Mutating an antibody against a BolA family regulator

The target was a BolA family transcriptional regulator from Pseudomonadota: MHPDEIKKMIESNIPDSEVVVTGDGRHFEATVISSLFEGMSLLARQRHVYGTLGDNIHNGNIHALSIKAKTPSDRT

The starting antibody Fv, numbered sequentially along each chain, was: VH: EVKLVESGGGLVKPGGSLKLSCAASGFTLSRYPMSWIRQTPEKRLEWVATILQMNGDTYYPDSVKGRFTISKDNARNTLYLQMSSLRSGDTALYYCTRLTQIDFTMAVWGQGTTVTVSS VL: DVLMTQTPLSLPVSLGDQASISCRSSQSLYVSGYGNELEWYLQKPGQSPKLLIYKASNRESGVPDRFSGSGSGTDFTLKISRVEAEDLGVYYCFQNLHDPLTFGSGTKLEIK

This is the structural model for those sequences.
């Protein structure tokens, strides 16, 4: 799976997000910045990003994913 | 059959340590987020810890942060909760739970193991 | 912490009655584009909790359709259209949005 595909899924399902995805096709790192995360627990932020990827988590197309989910005020 | 079995509970003095185990069968533990939930003697349910699928990131409420560590051994298909600096408020029945991969709902529960912190 | 207030604390019923259990959160559980991060669990006597409802209104697989969840924001309701003996126990609501994740205090559904 290409990092750009993951980026597009996240952006499509979390509007007004800033998304950077890197990876080798099996192991990925994503940084997601969105005001959606305001007031969310760190765990809830993870869940919302996982939710954008749907069946790709279930079927193993994404083998490993590390997510940094931040608000605009958490930037840097 | 998907099954979770907790063990390692017991009686411990305040300030003591204890390690709980949760043996998973019927599924691959590393593919699911996992949590520990405890039930106090007053029957309140409290979230204790979560470990994510894949990369193993961990999350805790402030009440146990720095004292409890959730971990897993994928080769043994076993989840752990290392508890230290135990207090009387940690007395509870500790459940291991498997979360759904997308909504992180607690769809599978073990039977629990009892921890009693008493002088 | 988000306070999850359940009412009533005890609900005596006869078999076949309708039952209604309320859960109110001290903060909104609504997330735009997703829904409400509210779950319902049943703990039958001597058993572990069991998931009934997630996202406020979605029944978990295998949960009978006599259970329905509703509500949004801060006010949520679980309804049982015809109580059966297997429905007796303690019902907990749970919020899965705010840190720390918190449960309600429980509502005991019991025979009159």

All structures and binding effects here were computed, and none has been tested experimentally.

The first step was L:H98Y in CDR-L3 (L: marks the light chain, H: the heavy chain, and target residues have no prefix). The histidine had hydrogen-bonded to the backbone of G39. Binding-wise, the variant was predicted to be improved, and it became the baseline, the design to beat. Tyrosine gave up the bond and rested against G39, perhaps because a glycine leaves room for a broad ring.

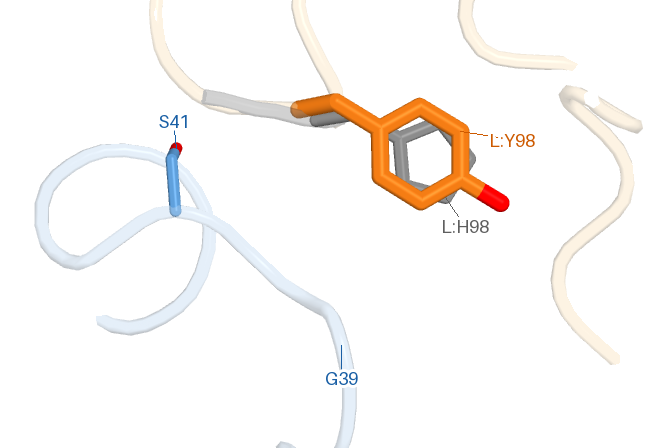
L:H98Y near G39 and S41, with the old side chain in gray, the new one in orange and target residues in blue. These views use one predicted model apiece and draw its polar contacts as dashes; the discussion ignores those that don't recur across predictions.

Next came H:I102Y in CDR-H3, where isoleucine touched G54, I57 and H58. Predicted binding suffered, so the baseline stayed. Tyrosine reached Y50 but lost G54, and may have been too bulky to sit close to this helix.

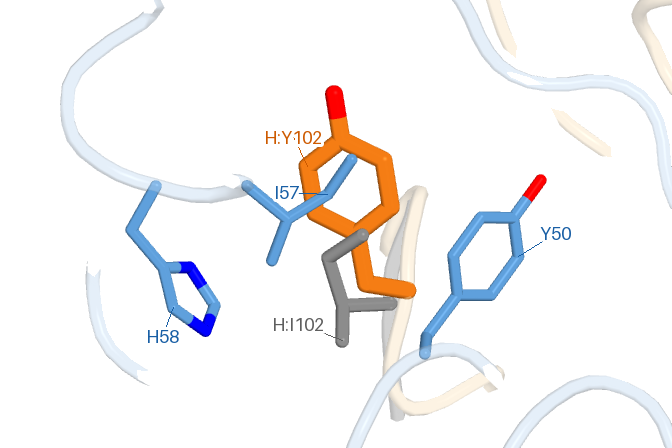
H:I102Y with Y50, I57 and H58, the old binder overlaid on the new pose.

H:Y59N replaced a CDR-H2 ring that lay against L42 and L43. The model marked it as likely a poorer binder than the baseline. Asparagine kept only L42, and nearby contacts shifted. A small polar group was probably inadequate cover for two leucines.

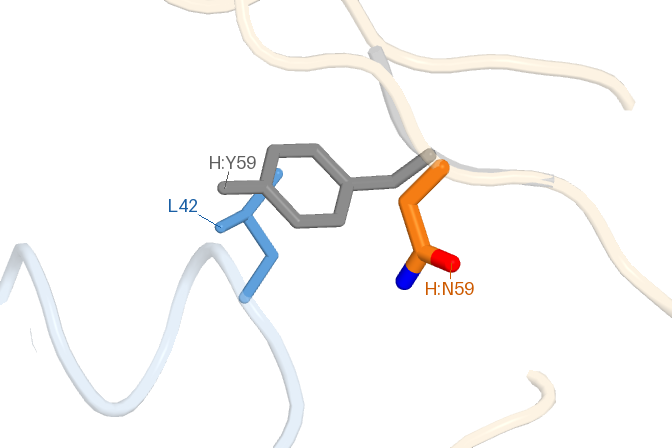
H:Y59N beside L42, the old binder overlaid on the new pose.

The following step paired H:I102T with L:Y34K in CDR-L1. The isoleucine had contacted G54, I57 and H58, and the tyrosine H48. With both introduced, the computed verdict was improvement, and the pair entered the baseline. Threonine touched Y50, while lysine kept H48 and hydrogen-bonded to the backbone of N13. L:N96 also gained a bond to R47. The smaller threonine or the lysine's reach could have helped, but neither was tested alone.

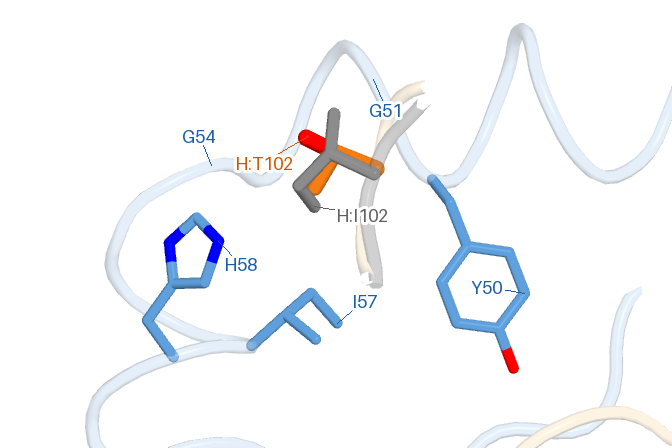
H:I102T among Y50, G51, G54, I57 and H58.

H:Q101H and H:T102L then changed two neighbors, a glutamine hydrogen-bonded to H58 and the threonine against Y50. This variant was expected to bind more loosely and was dropped. Histidine touched H58 without the bond, and leucine met G54 instead of Y50. Either the lost bond or the added bulk might have been responsible.

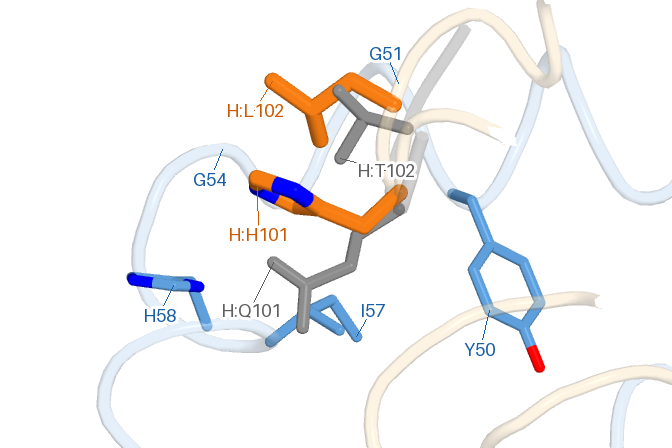
H:Q101H and H:T102L near Y50, G54, I57 and H58.

L:N96D altered a CDR-L3 residue that hydrogen-bonded to R47 through both backbone and side chain. Modeled binding was essentially unchanged, and asparagine stayed. Aspartate kept the backbone bond and formed a salt bridge with R47. That arginine already had a partner in L:E37, so a second acid may have added little.

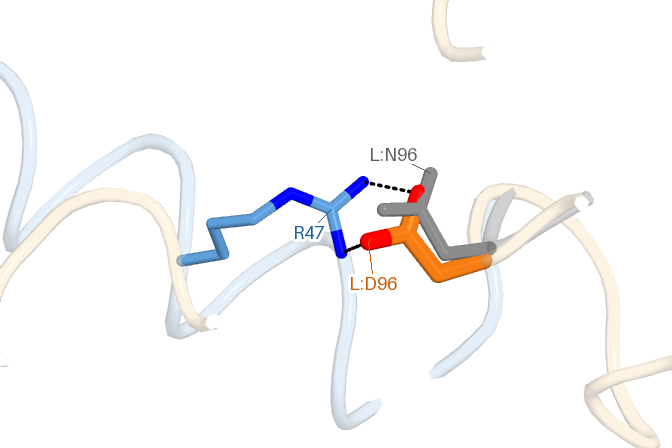
L:N96D beside R47.

H:D103W put tryptophan where a CDR-H3 aspartate only grazed R47. Predicted binding was about the same, and the mutation was not kept. The ring settled against R47, but H:Q101 lost contact with H58 and H:M54 with I62, which possibly canceled the gain.

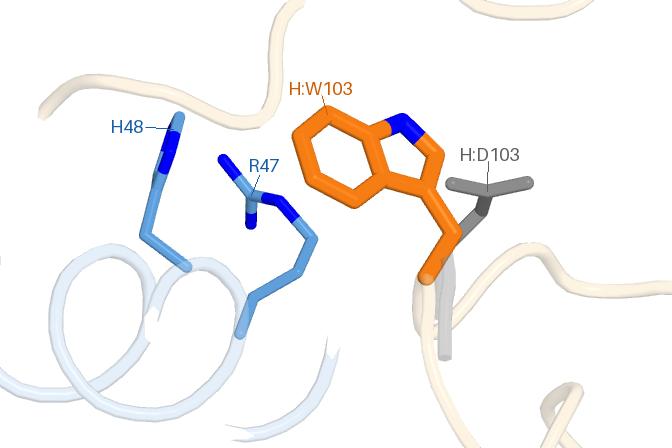
H:D103W near R47 and H48.

L:D99N removed the charge from a CDR-L3 residue resting on S41. It came out as likely on par with the baseline, which was retained. Asparagine made the same contact, suggesting that the charge mattered little here.

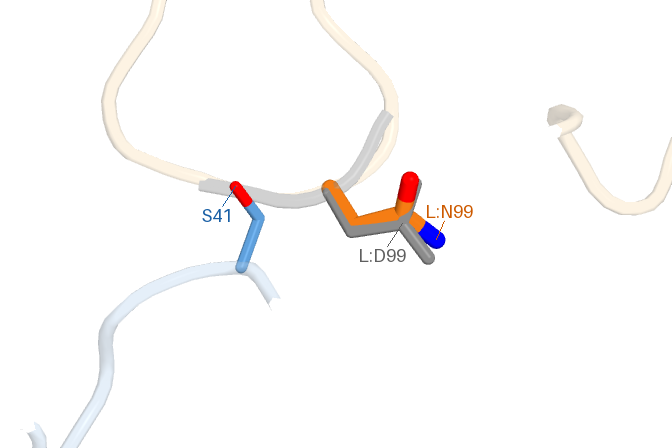
L:D99N beside S41.

H:Y59W enlarged the ring covering L42 and L43. The computed verdict was impairment, so tyrosine remained. Tryptophan kept both leucines and added Q46, and those contacts did not explain the decline. With asparagine also poorer, the site appeared to prefer tyrosine's particular size and shape.

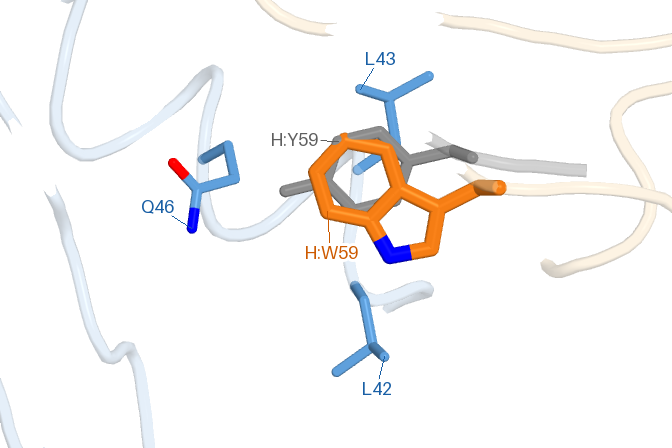
H:Y59W with L42, L43 and Q46.

L:V31Q swapped out a CDR-L1 valine nestled against L36 and M40. The variant was predicted to hold the target more loosely and was set aside. Glutamine touched only M40, and hydrogen bonds from L:K34 to N13, L:E37 to H48 and H:R31 to H58 disappeared. A longer, polar side chain probably suited this greasy patch poorly.

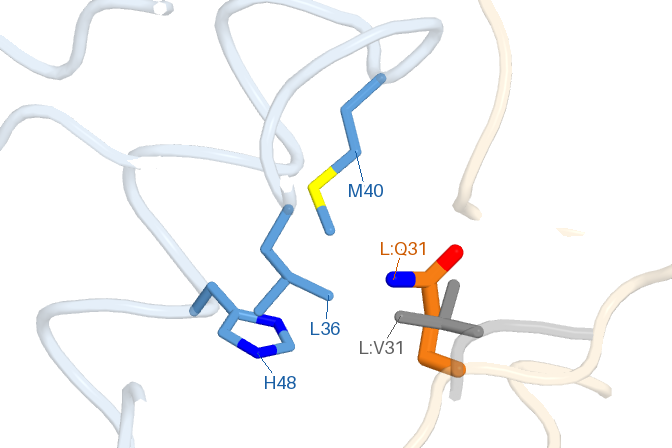
L:V31Q near L36, M40 and H48.

H:M54L changed a CDR-H2 methionine that contacted I57, I62, H63 and A64. Predicted binding improved, making this the new baseline. Leucine sat against Y50, I57 and L65, while its backbone hydrogen-bonded to Y50 and to the backbone of L65. The shorter, branched side chain seemingly let the loop settle against the target's strand.

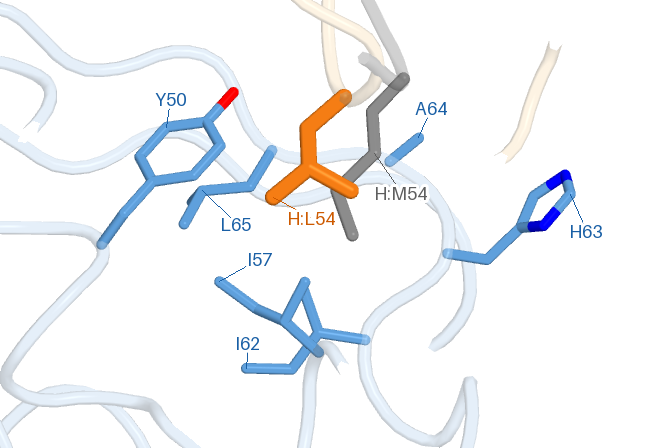
H:M54L among Y50, I57, I62, H63, A64 and L65.

L:L97A trimmed a CDR-L3 leucine that leaned on M40 and made two hydrogen bonds to S41 through its backbone. Modeled binding suffered badly, and leucine stayed. Alanine lost M40 and kept only the backbone-to-backbone bond, while L:V31 and L:K34 lost their contacts with L36 and N13, respectively. The leucine may have been positioning both light-chain loops.

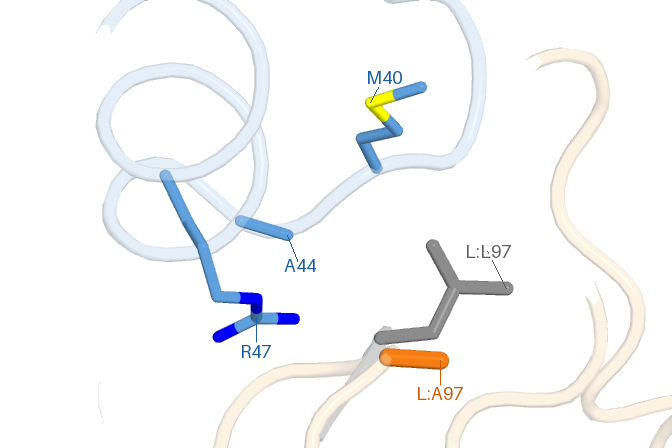
L:L97A near M40, A44 and R47.

H:Q53K and L:L97F were tried together, replacing a CDR-H2 glutamine against Y50 and that same leucine at M40 and S41. The result was likely a far poorer binder and was discarded. Lysine left Y50 for I57, hydrogen-bonding to its backbone. Phenylalanine kept the leucine's contacts and added G39, though L:N96 no longer packed against R47. Crowding by the ring or the loss of Y50 could have hurt, but the pairing left the cause open.

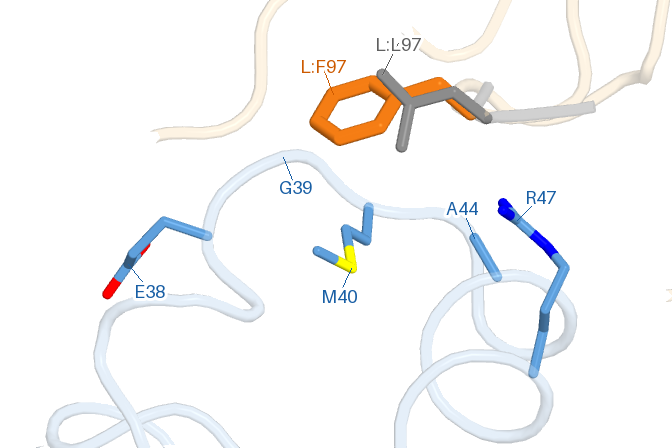
L:L97F with G39, M40, A44 and R47.

Another step combined H:L54R and L:K34L. The leucine had engaged Y50, I57 and L65, and the lysine N13, L36 and H48. The computed verdict was severe impairment, so neither was adopted. Arginine abandoned those partners for H63 and A64, bonding to the H63 backbone, and the new leucine retained only H48. Both sites lost hydrogen bonds and nonpolar contacts, so either could have driven the drop.

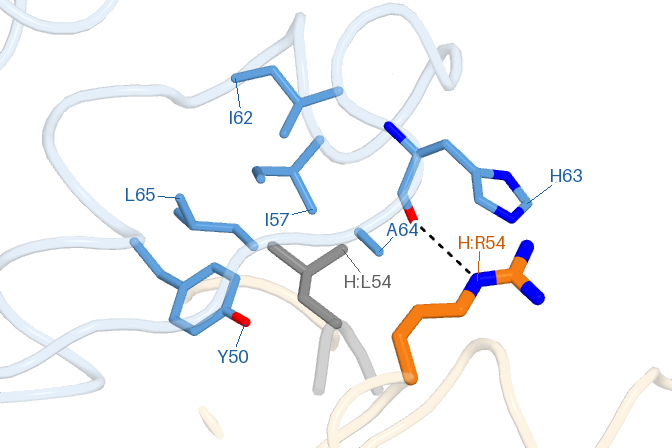
H:L54R among Y50, I57, H63, A64 and L65.

L:Y98R replaced the tyrosine lying on G39. It was expected to bind much like the baseline, which kept tyrosine. Arginine hydrogen-bonded to the G39 backbone, as the original histidine had, so that bond alone did not explain how the three residues compared.

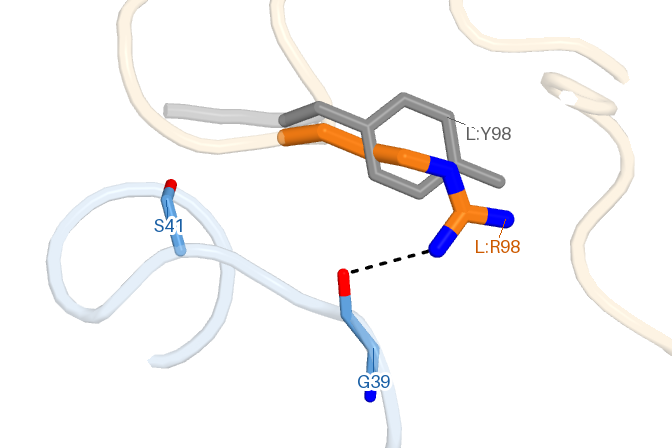
L:Y98R near G39 and S41.

H:N55T changed a CDR-H2 asparagine touching S66. Predicted binding was impaired, and the baseline stood. Threonine still touched S66, but neighboring H:L54 lost both its packing and its backbone bond with L65. Threonine's branching close to the backbone may have disfavored the loop shape needed there.

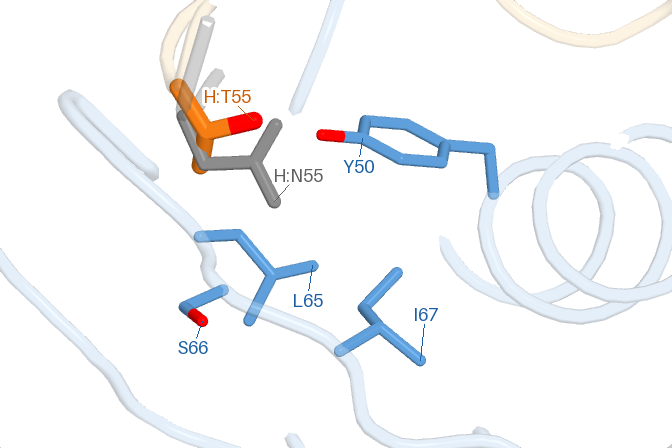
H:N55T near Y50, L65, S66 and I67.

The best design carried H:M54L, H:I102T, L:Y34K and L:H98Y. It was predicted to bind far better than the start, with a confidently modeled interface: VH: EVKLVESGGGLVKPGGSLKLSCAASGFTLSRYPMSWIRQTPEKRLEWVATILQLNGDTYYPDSVKGRFTISKDNARNTLYLQMSSLRSGDTALYYCTRLTQTDFTMAVWGQGTTVTVSS VL: DVLMTQTPLSLPVSLGDQASISCRSSQSLYVSGKGNELEWYLQKPGQSPKLLIYKASNRESGVPDRFSGSGSGTDFTLKISRVEAEDLGVYYCFQNLYDPLTFGSGTKLEIK

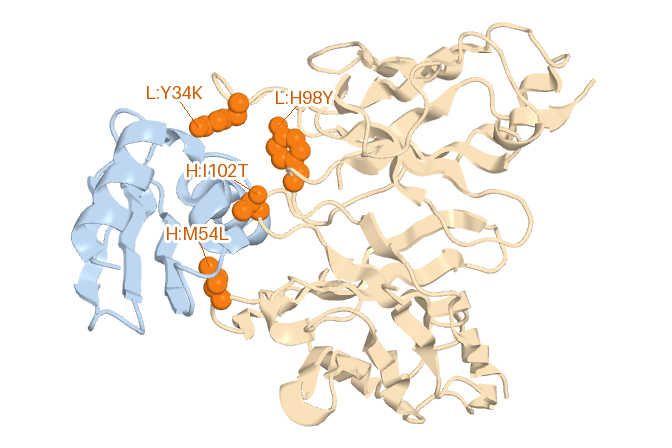
The final complex, with the target in pale blue, the binder in pale orange and the mutated side chains as orange spheres.

For this target, the predictions favored closely fitted nonpolar side chains: leucine at H:54 against Y50, I57 and L65, tyrosine at H:59 over L42 and L43, and valine at L:31 and leucine at L:97 around M40. Asparagine at H:55 appeared to support the backbone pairing with L65. Threonine at H:102 and lysine at L:34 were favored as a pair, and tyrosine or arginine suited L:98. R47 was held by L:E37, L:N96 and H:F104, although the glutamate and phenylalanine were never varied.

The predictions argued against shrinking L:L97, putting glutamine at L:31, or moving H:Y59 to a smaller or larger residue. Variants with a bulkier residue at H:102 also fared worse. Extra charge or bulk around R47 brought no predicted gain, so a new contact was not in itself a reason to keep a mutation.